Target, the polyisoprenoid-binding protein YceI from Actinokineospora: MTAGVTPVAIELPESARYRLVPTRCSARFTVTKLGLFRVSGEFTVSSGAVSVADGVARVHAELDAASFRTAMSQRDKDIKSAKFLDVAVFPTLSYDGELVGDRIEGTLRVRDRLVPTDLALTVVHFGPDRVDATATARIDRFEAGLTKAKGIVGQFVDIALTVTLVRSEGERT

Starting design, a 77-residue minibinder: MDDAVLGPLGGNHALIYNLTPAQVFREIRRYARRNGLVVESITVHVLSPTHRRYDVRYVRPDGSILDRTIDVRRKEN

Co-folded model of the target and the binder:
Amino acid sequence: MTAGVTPVAIELPESARYRLVPTRCSARFTVTKLGLFRVSGEFTVSSGAVSVADGVARVHAELDAASFRTAMSQRDKDIKSAKFLDVAVFPTLSYDGELVGDRIEGTLRVRDRLVPTDLALTVVHFGPDRVDATATARIDRFEAGLTKAKGIVGQFVDIALTVTLVRSEGERT
Amino acid sequence: MDDAVLGPLGGNHALIYNLTPAQVFREIRRYARRNGLVVESITVHVLSPTHRRYDVRYVRPDGSILDRTIDVRRKEN
């Protein structure tokens, strides 16, 4: 088996499938409080895939909404409640996008809303049997219907992603 | 192909203009084949819209490591 270069978002094979390795993925969301303090939360990535066909890479990923956590348990309860994420009704956040140059252009579903969300790739490491990548994004939480605490918590949410991908055996010709 | 500028810093560093990512990966694999090396990893840093950096780790037949850095810039003007 040749060790080395695997096809990736920048140089794509004609076809391939990759799956995310959830235990090696991180989805961190950060807002600014009172214009000064950064408050971060993290979701567990539950699943995801990258499918390449005809030189086009499409991305799907899912986050477990109930996994949301910060350093304060009361904040976690509030964010998971019907006032915000409503995890009892909407247990999954999902992302669908397409690689365009150094970006993934797509949408994030939060509750019953679709929020335009472009991911900017920052580092892509192509190892022997896996790909590790980092990306950033910024979204408008008001577009997701998360409008509480205006004037205290900033409108924009900064997203930092770390993902690990492995090639899937589902590809056949 | 546009002018290639080999990087003067560190001796293991190249600066190249106007290569696409596909062309860079091709040159990395070509260098490995010509020199009997295995490409163990490639790390791509997207530094700006006009600047990417490729950190390449090669493995020699004796198992020793050869690391190279390739900076690729785009001349737009």

The site centers on an exposed strand of the target, from Leu121 to Phe126. The binder lays its first strand alongside, with Ile42, Val44 and Val46 making backbone hydrogen bonds to target Phe126, Val124 and Thr122, respectively. Its second helix rests against the target's N-terminal stretch, and binder Arg29 and Arg52 form salt bridges with target Glu11 and Asp102. Every structure and binding outcome here is computed, not measured.

Each mutant is made from, and compared with, the best design so far, called the parent sequence.

## Mutant 1: N12A

Asn12, in the binder's first helix, has no lasting contact with the target. Trimming it to alanine leaves the ranking about the same. The pose shifts, but Ala12 finds no partner either, so there is probably little to gain or lose. The parent sequence stays.

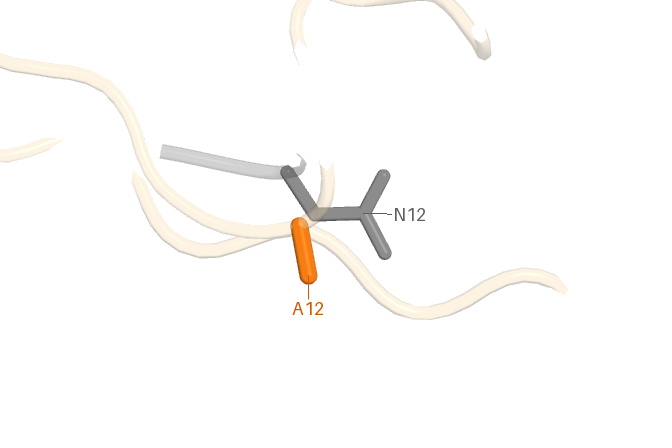
N12A, with no target residue near enough to draw; close-ups show the old side chain in gray, the new one in orange and target residues in blue. Each close-up shows one of several predicted models, with close polar atoms joined by dashes; the description keeps to bonds found in a majority of the models.

## Mutant 2: R52Y

Arg52, on the binder's second strand, forms the salt bridge with target Asp102. The tyrosine mutant ranks level with the parent sequence and is set aside. In a shifted pose, Tyr52 hydrogen-bonds to Asp102 and packs against it and target Ala9, which binder Pro21 now also reaches. These contacts may compensate for the lost charge pair.

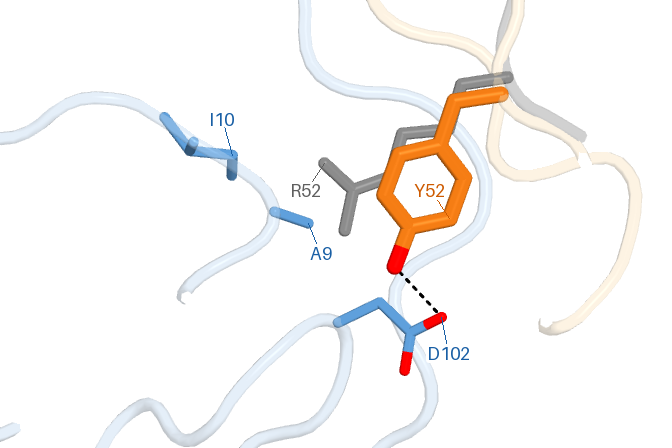
R52Y with target Ala9, Ile10 and Asp102.

## Mutant 3: A22G

Ala22, in the binder's second helix, leans on target Glu11. Removing its methyl group makes no real difference to predicted binding. The pose moves and Gly22 only grazes Glu11, suggesting that this small contact contributes little. Alanine stays.

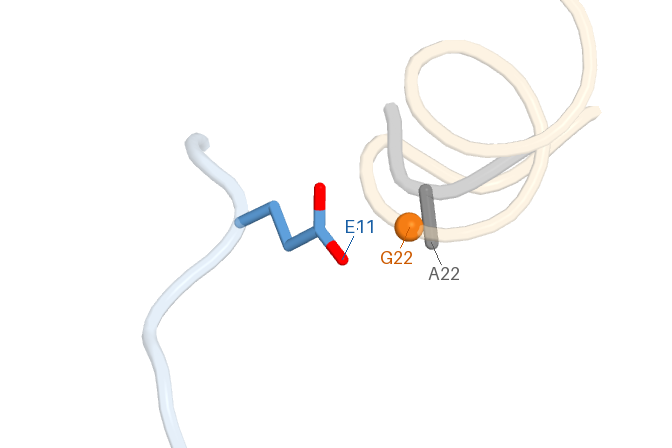
A22G with target Glu11.

## Mutant 4: I42P

Binder Ile42 pairs with target Phe126 through a backbone hydrogen bond. With proline here, the mutant is predicted to bind far worse and is dropped. No reliable pose emerges. Proline lacks an amide hydrogen and fits poorly into a regular strand, so it probably disrupts the pairing between the two proteins.

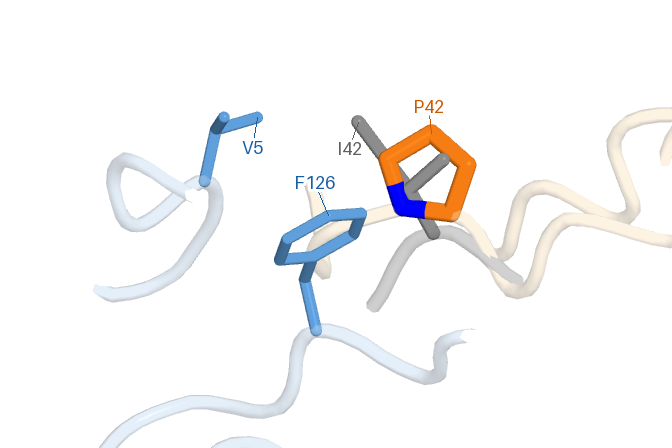
I42P laid onto the parent sequence's pose, with target Val5 and Phe126.

## Mutant 5: V39M/E40K

Both positions lie early in the binder's first strand, where Val39 has no consistent target contact and Glu40 brushes target Phe126, Gly127 and Pro128. The double mutant ranks worse, and neither mutation is kept.

Met39 just reaches target Pro7 and Val8, while Lys40 remains as peripheral as the glutamate was. Elsewhere, the salt bridge from binder Arg29 to target Glu11 disappears. That loss may explain the decline, but it cannot be assigned to either mutation.

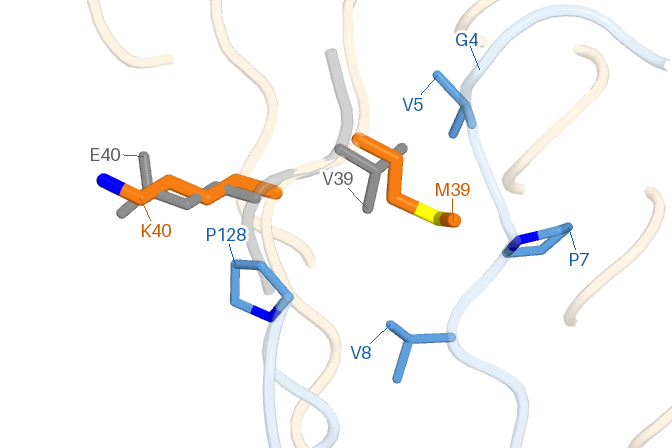
V39M/E40K with target Gly4, Val5, Pro7, Val8 and Pro128.

## Mutant 6: T43I

Thr43, in the binder's pairing strand, both packs against target His125 and hydrogen-bonds to it. Isoleucine is predicted to bind worse, so threonine stays. Ile43 still touches the histidine in a shifted pose, but the hydrogen bond is gone. Both residues are beta-branched and suit a strand, which points to the missing hydroxyl as the likely cause.

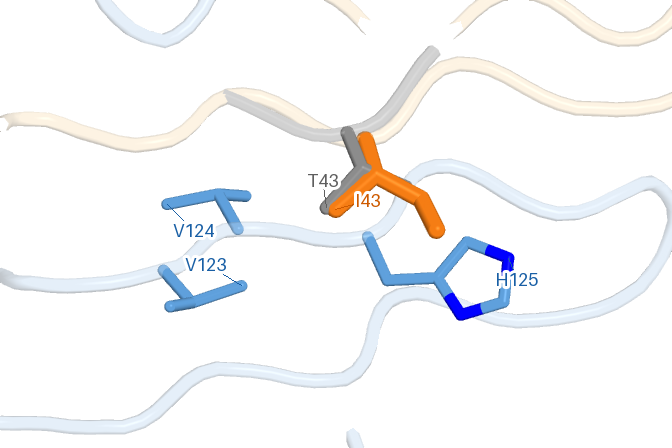
T43I with target Val123, Val124 and His125.

## Mutant 7: V46I

Binder Val46 sits against target Asp102, Leu121 and Thr122 and makes a backbone hydrogen bond with Thr122. The isoleucine mutant ranks better and becomes the parent sequence.

The pose adjusts, yet Ile46 has the same partners and the same hydrogen bond, so the contacts alone do not explain the gain. Plausibly, the extra carbon fills the space beside Leu121 more snugly while preserving a branched shape that favors strands.

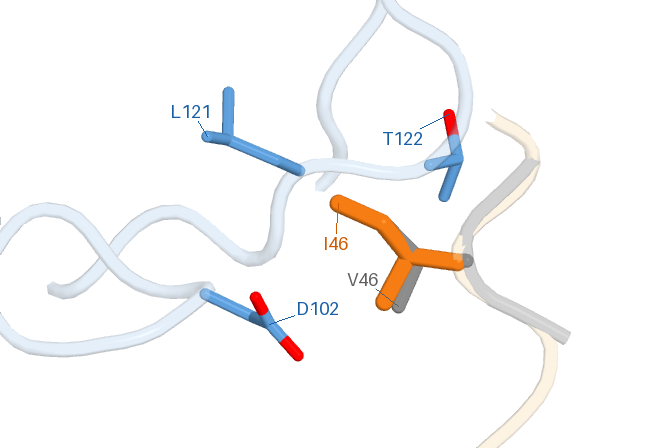
V46I with target Asp102, Leu121 and Thr122.

## Mutant 8: S41Y

Ser41, in the binder's first strand, skims target His125, Phe126 and Gly127. A tyrosine here leaves predicted binding essentially unchanged and is not carried forward. Its ring does settle against His125, but a contact at the margin of the interface apparently adds little.

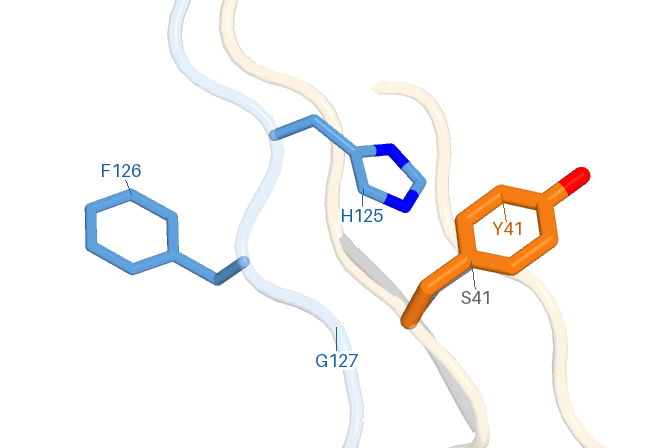
S41Y with target His125, Phe126 and Gly127, the parent binder laid onto the mutant's pose.

## Mutant 9: I16V/N18V

Ile16 and Asn18 belong to the binder's first helix, and neither holds a contact with the target in this pose. Changing both to valine gives a similar ranking, and the parent sequence stands. Neither valine engages the target, which probably accounts for the indifference.

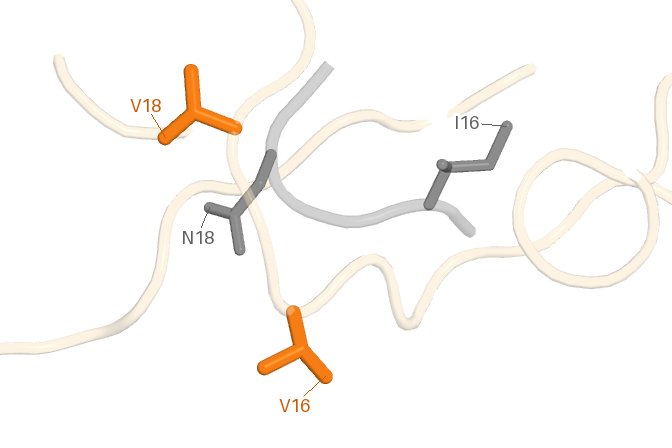
I16V/N18V, the parent binder laid onto the mutant's pose, with no target residue near enough to draw.

## Mutant 10: T43Y

Binder Thr43, still hydrogen-bonded to and packed against target His125, now becomes tyrosine. This mutant ranks far worse and is discarded.

Like isoleucine, Tyr43 keeps the packing and loses the hydrogen bond. Tyrosine has a hydroxyl, but carries it much farther from the backbone, and the bulky ring may be an added burden. Together, the two mutants suggest that His125 favors a short polar partner.

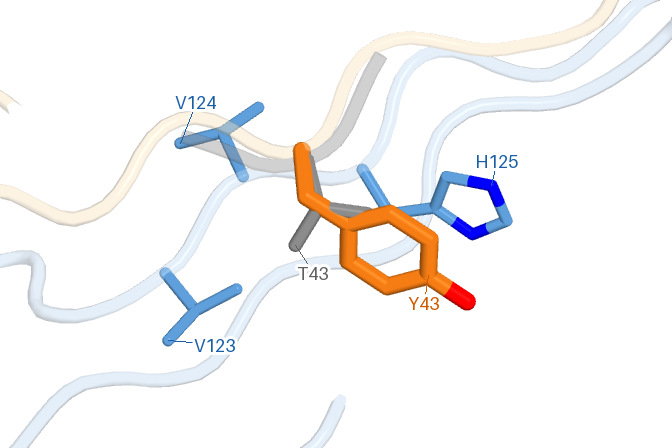
T43Y with target Val123, Val124 and His125.

## Mutant 11: T20I/H45F

Thr20, in the loop after the binder's first helix, has no stable target contact, while His45 in the pairing strand lies against target Val123. The double mutant is predicted to bind far better and takes over as the parent sequence.

Ile20 now packs against target Phe126, and Phe45 offers Val123 a fully nonpolar ring. The pose also changes, bringing the first helix onto the target: binder Pro8 meets target Pro128, and binder Leu9 meets target Phe126 and Gly127. In exchange, binder Phe25 leaves target Glu11 and Phe126, and binder Val44 stops packing against Phe126.

Both mutations put a hydrophobic side chain beside a hydrophobic target residue, which may favor this new arrangement. Since they arrive together, neither can be given the credit alone.

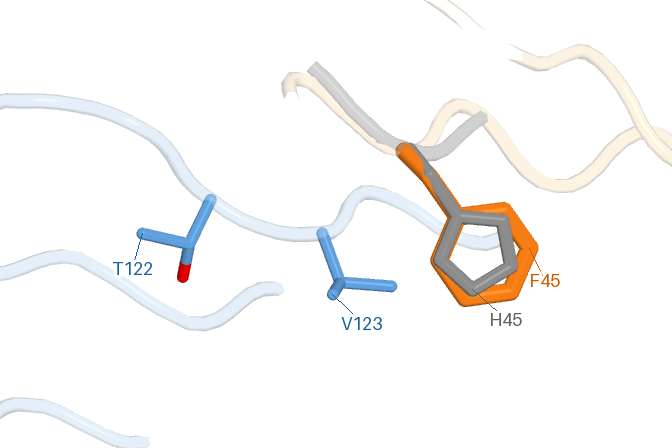
H45F, one of the two mutations, with target Thr122 and Val123.

## Mutant 12: I20L

Binder Ile20 rests on target Phe126. Its isomer leucine ranks worse, so isoleucine is retained.

Leu20 makes only glancing contact with the ring, and the first helix loosens. Binder Asn12 gives up a hydrogen bond to target Tyr18 and its packing with Phe126, though it gains a bond to the backbone of target Gly127. Binder Asn18 loses its bond to the backbone of target Gly55. The two isomers are similarly hydrophobic, so the position of the branch probably decides the fit.

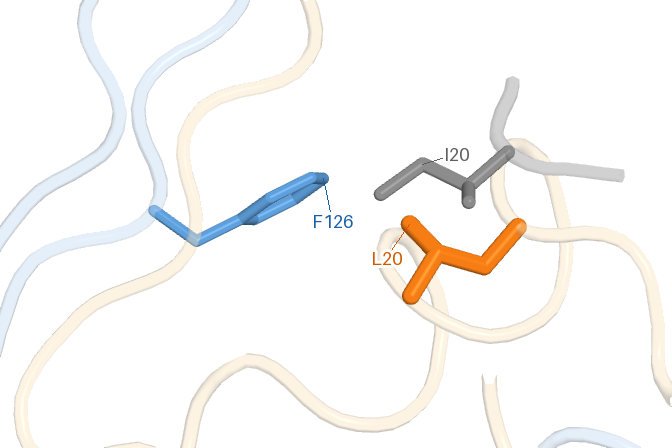
I20L with target Phe126.

## Mutant 13: G11S/N18M

In the binder's first helix, the backbone of Gly11 hydrogen-bonds to target Arg167. Asn18 bonds to the backbones of target Gly55 and Ala57 and touches Ala57 and Leu99. Predicted binding holds steady when both are mutated, and the parent sequence is kept.

Ser11 makes backbone hydrogen bonds to target Tyr18 and Arg167. Met18 trades the asparagine's bonds for broader packing over target Val52, Gly55, Val56, Ala57 and Leu99. Nearby, binder Asn12 moves from target Tyr18 and Phe126 to Gly127 and Val131. Binder Ala14 leaves target Glu14, and binder Val44 regains target Phe126. The gains and losses appear to cancel.

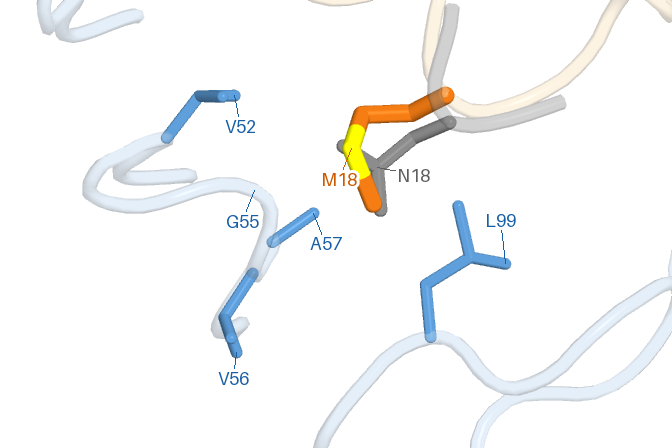
N18M, one of the two mutations, with target Val52, Gly55, Val56, Ala57 and Leu99.

## Mutant 14: A14M/L19K

Also in the binder's first helix, Ala14 contacts target Glu14 and Val52, and Leu19 nestles against target Val124 and Phe126. This pair of mutations ranks far worse and is left behind.

The new contacts look plentiful. Met14 adds target Ala16, while Lys19 forms a salt bridge with target Asp102, bonds to the backbone of Gly101 and packs against Leu121 and Phe126. However, position 19 no longer covers Val124, and binder Asn12 comes off Phe126. Bringing a charge into this hydrophobic patch may cost more than the salt bridge returns, although the larger Met14 could also be responsible.

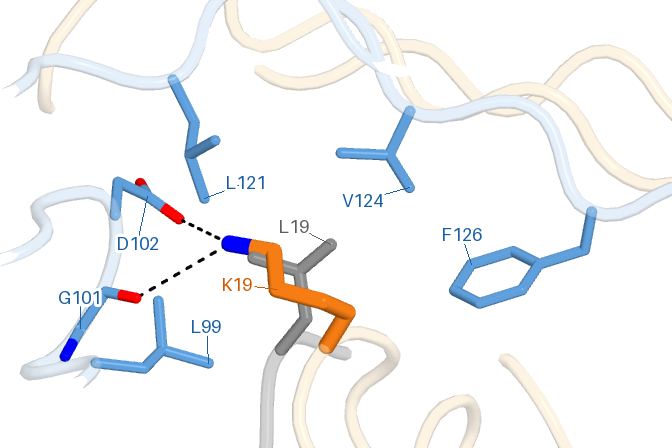
L19K, one of the two mutations, with target Leu99, Gly101, Asp102, Leu121, Val124 and Phe126.

## Mutant 15: N12D/F45L

Binder Asn12 hydrogen-bonds to target Tyr18 and touches Phe126, and binder Phe45 covers target Val123. The mutant ranks about even with the parent sequence and is not adopted.

Asp12 keeps both partners and adds a salt bridge with target Arg167, whose backbone hydrogen-bond partner switches from binder Gly11 to Pro8. Binder His13 and Leu19 also reach target Leu12 and Leu99, respectively. Leu45, though, leaves Val123 and only brushes target Thr122. A gain at one position may mask a loss at the other, or both mutations may be neutral.

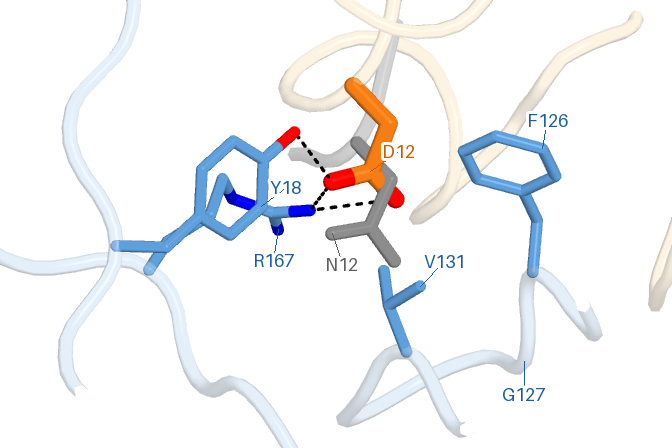
N12D, one of the two mutations, with target Tyr18, Phe126, Gly127, Val131 and Arg167.

## Mutant 16: G11A

Binder Gly11 meets target Arg167 through its backbone. Alanine is predicted to bind about equally well, and glycine stays. Ala11 preserves the hydrogen bond and adds some packing against the arginine. As with serine earlier, a small side chain seems to be tolerated because the bond depends on the main chain.

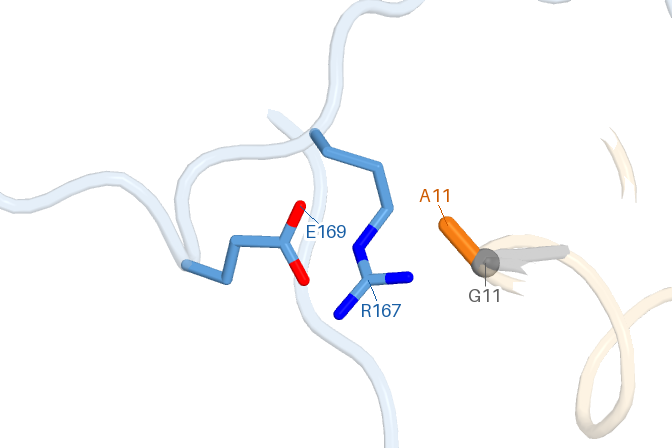
G11A with target Arg167 and Glu169.

## Mutant 17: N12H

Binder Asn12, bonded to target Tyr18 and lying against Phe126, is replaced by histidine. The ranking hardly moves, so the parent sequence remains. His12 keeps both interactions, bonds to the backbone of target Gly127 and extends its packing to target Tyr18, Arg130 and Val131. The contacts do not reveal why this wider footprint brings no advantage.

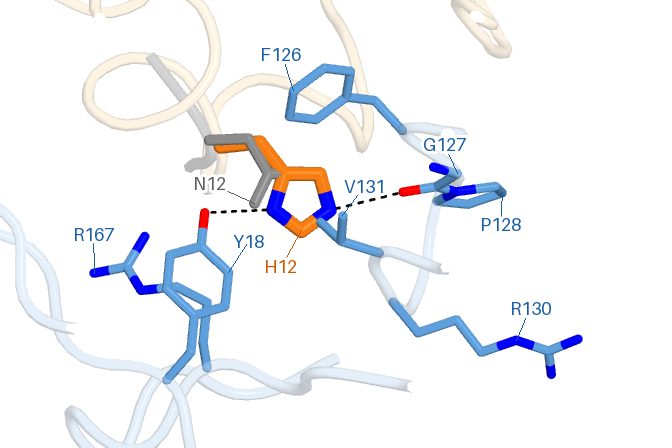
N12H with target Tyr18, Phe126, Gly127, Pro128, Arg130, Val131 and Arg167.

## The resulting design

The best design overall is T20I/H45F/V46I, which has a confidently modelled interface and is predicted to bind far better than the starting design.

Final sequence: MDDAVLGPLGGNHALIYNLIPAQVFREIRRYARRNGLVVESITVFILSPTHRRYDVRYVRPDGSILDRTIDVRRKEN

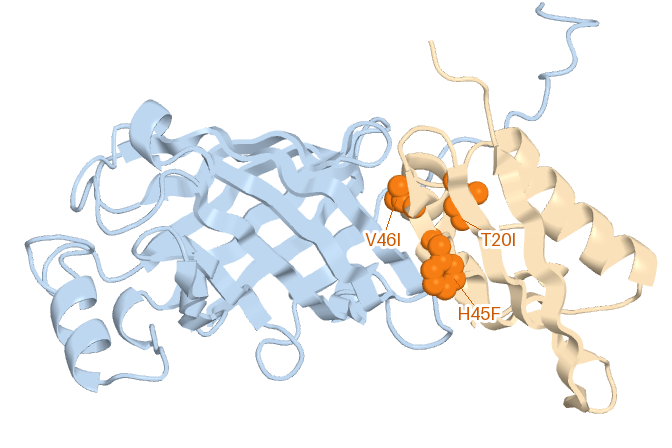
The final complex, with the target in pale blue, the binder in pale orange and the side chains that differ from the start as orange spheres.

## What this target wants from a binder

The predictions favor a regular strand whose backbone, at binder positions 42, 44 and 46, pairs with target Phe126, Val124 and Thr122. Along it, they prefer threonine at 43 to hydrogen-bond with target His125, and isoleucine over valine at 46 beside target Leu121. Phenylalanine at 45 covers target Val123, although its own contribution is never isolated.

They also favor hydrophobic cover for target Phe126, supplied by binder Leu9, Leu15, Ile16, Leu19 and Ile20, with isoleucine preferred to leucine at 20. The rim is more permissive. Small residues at binder position 11 keep a backbone bond to target Arg167, and asparagine, aspartate or histidine at 12 can each bond to target Tyr18.

The models argue against proline in the pairing strand and against bulky or nonpolar replacements for binder Thr43. Less certainly, since the evidence comes from double mutants, they discourage a charge at 19 or extra bulk at 14, and methionine at 39 combined with lysine at 40. Extra contacts around the rim do not by themselves improve predicted binding, whereas the gains come with hydrophobic side chains fitted against the target's exposed strand.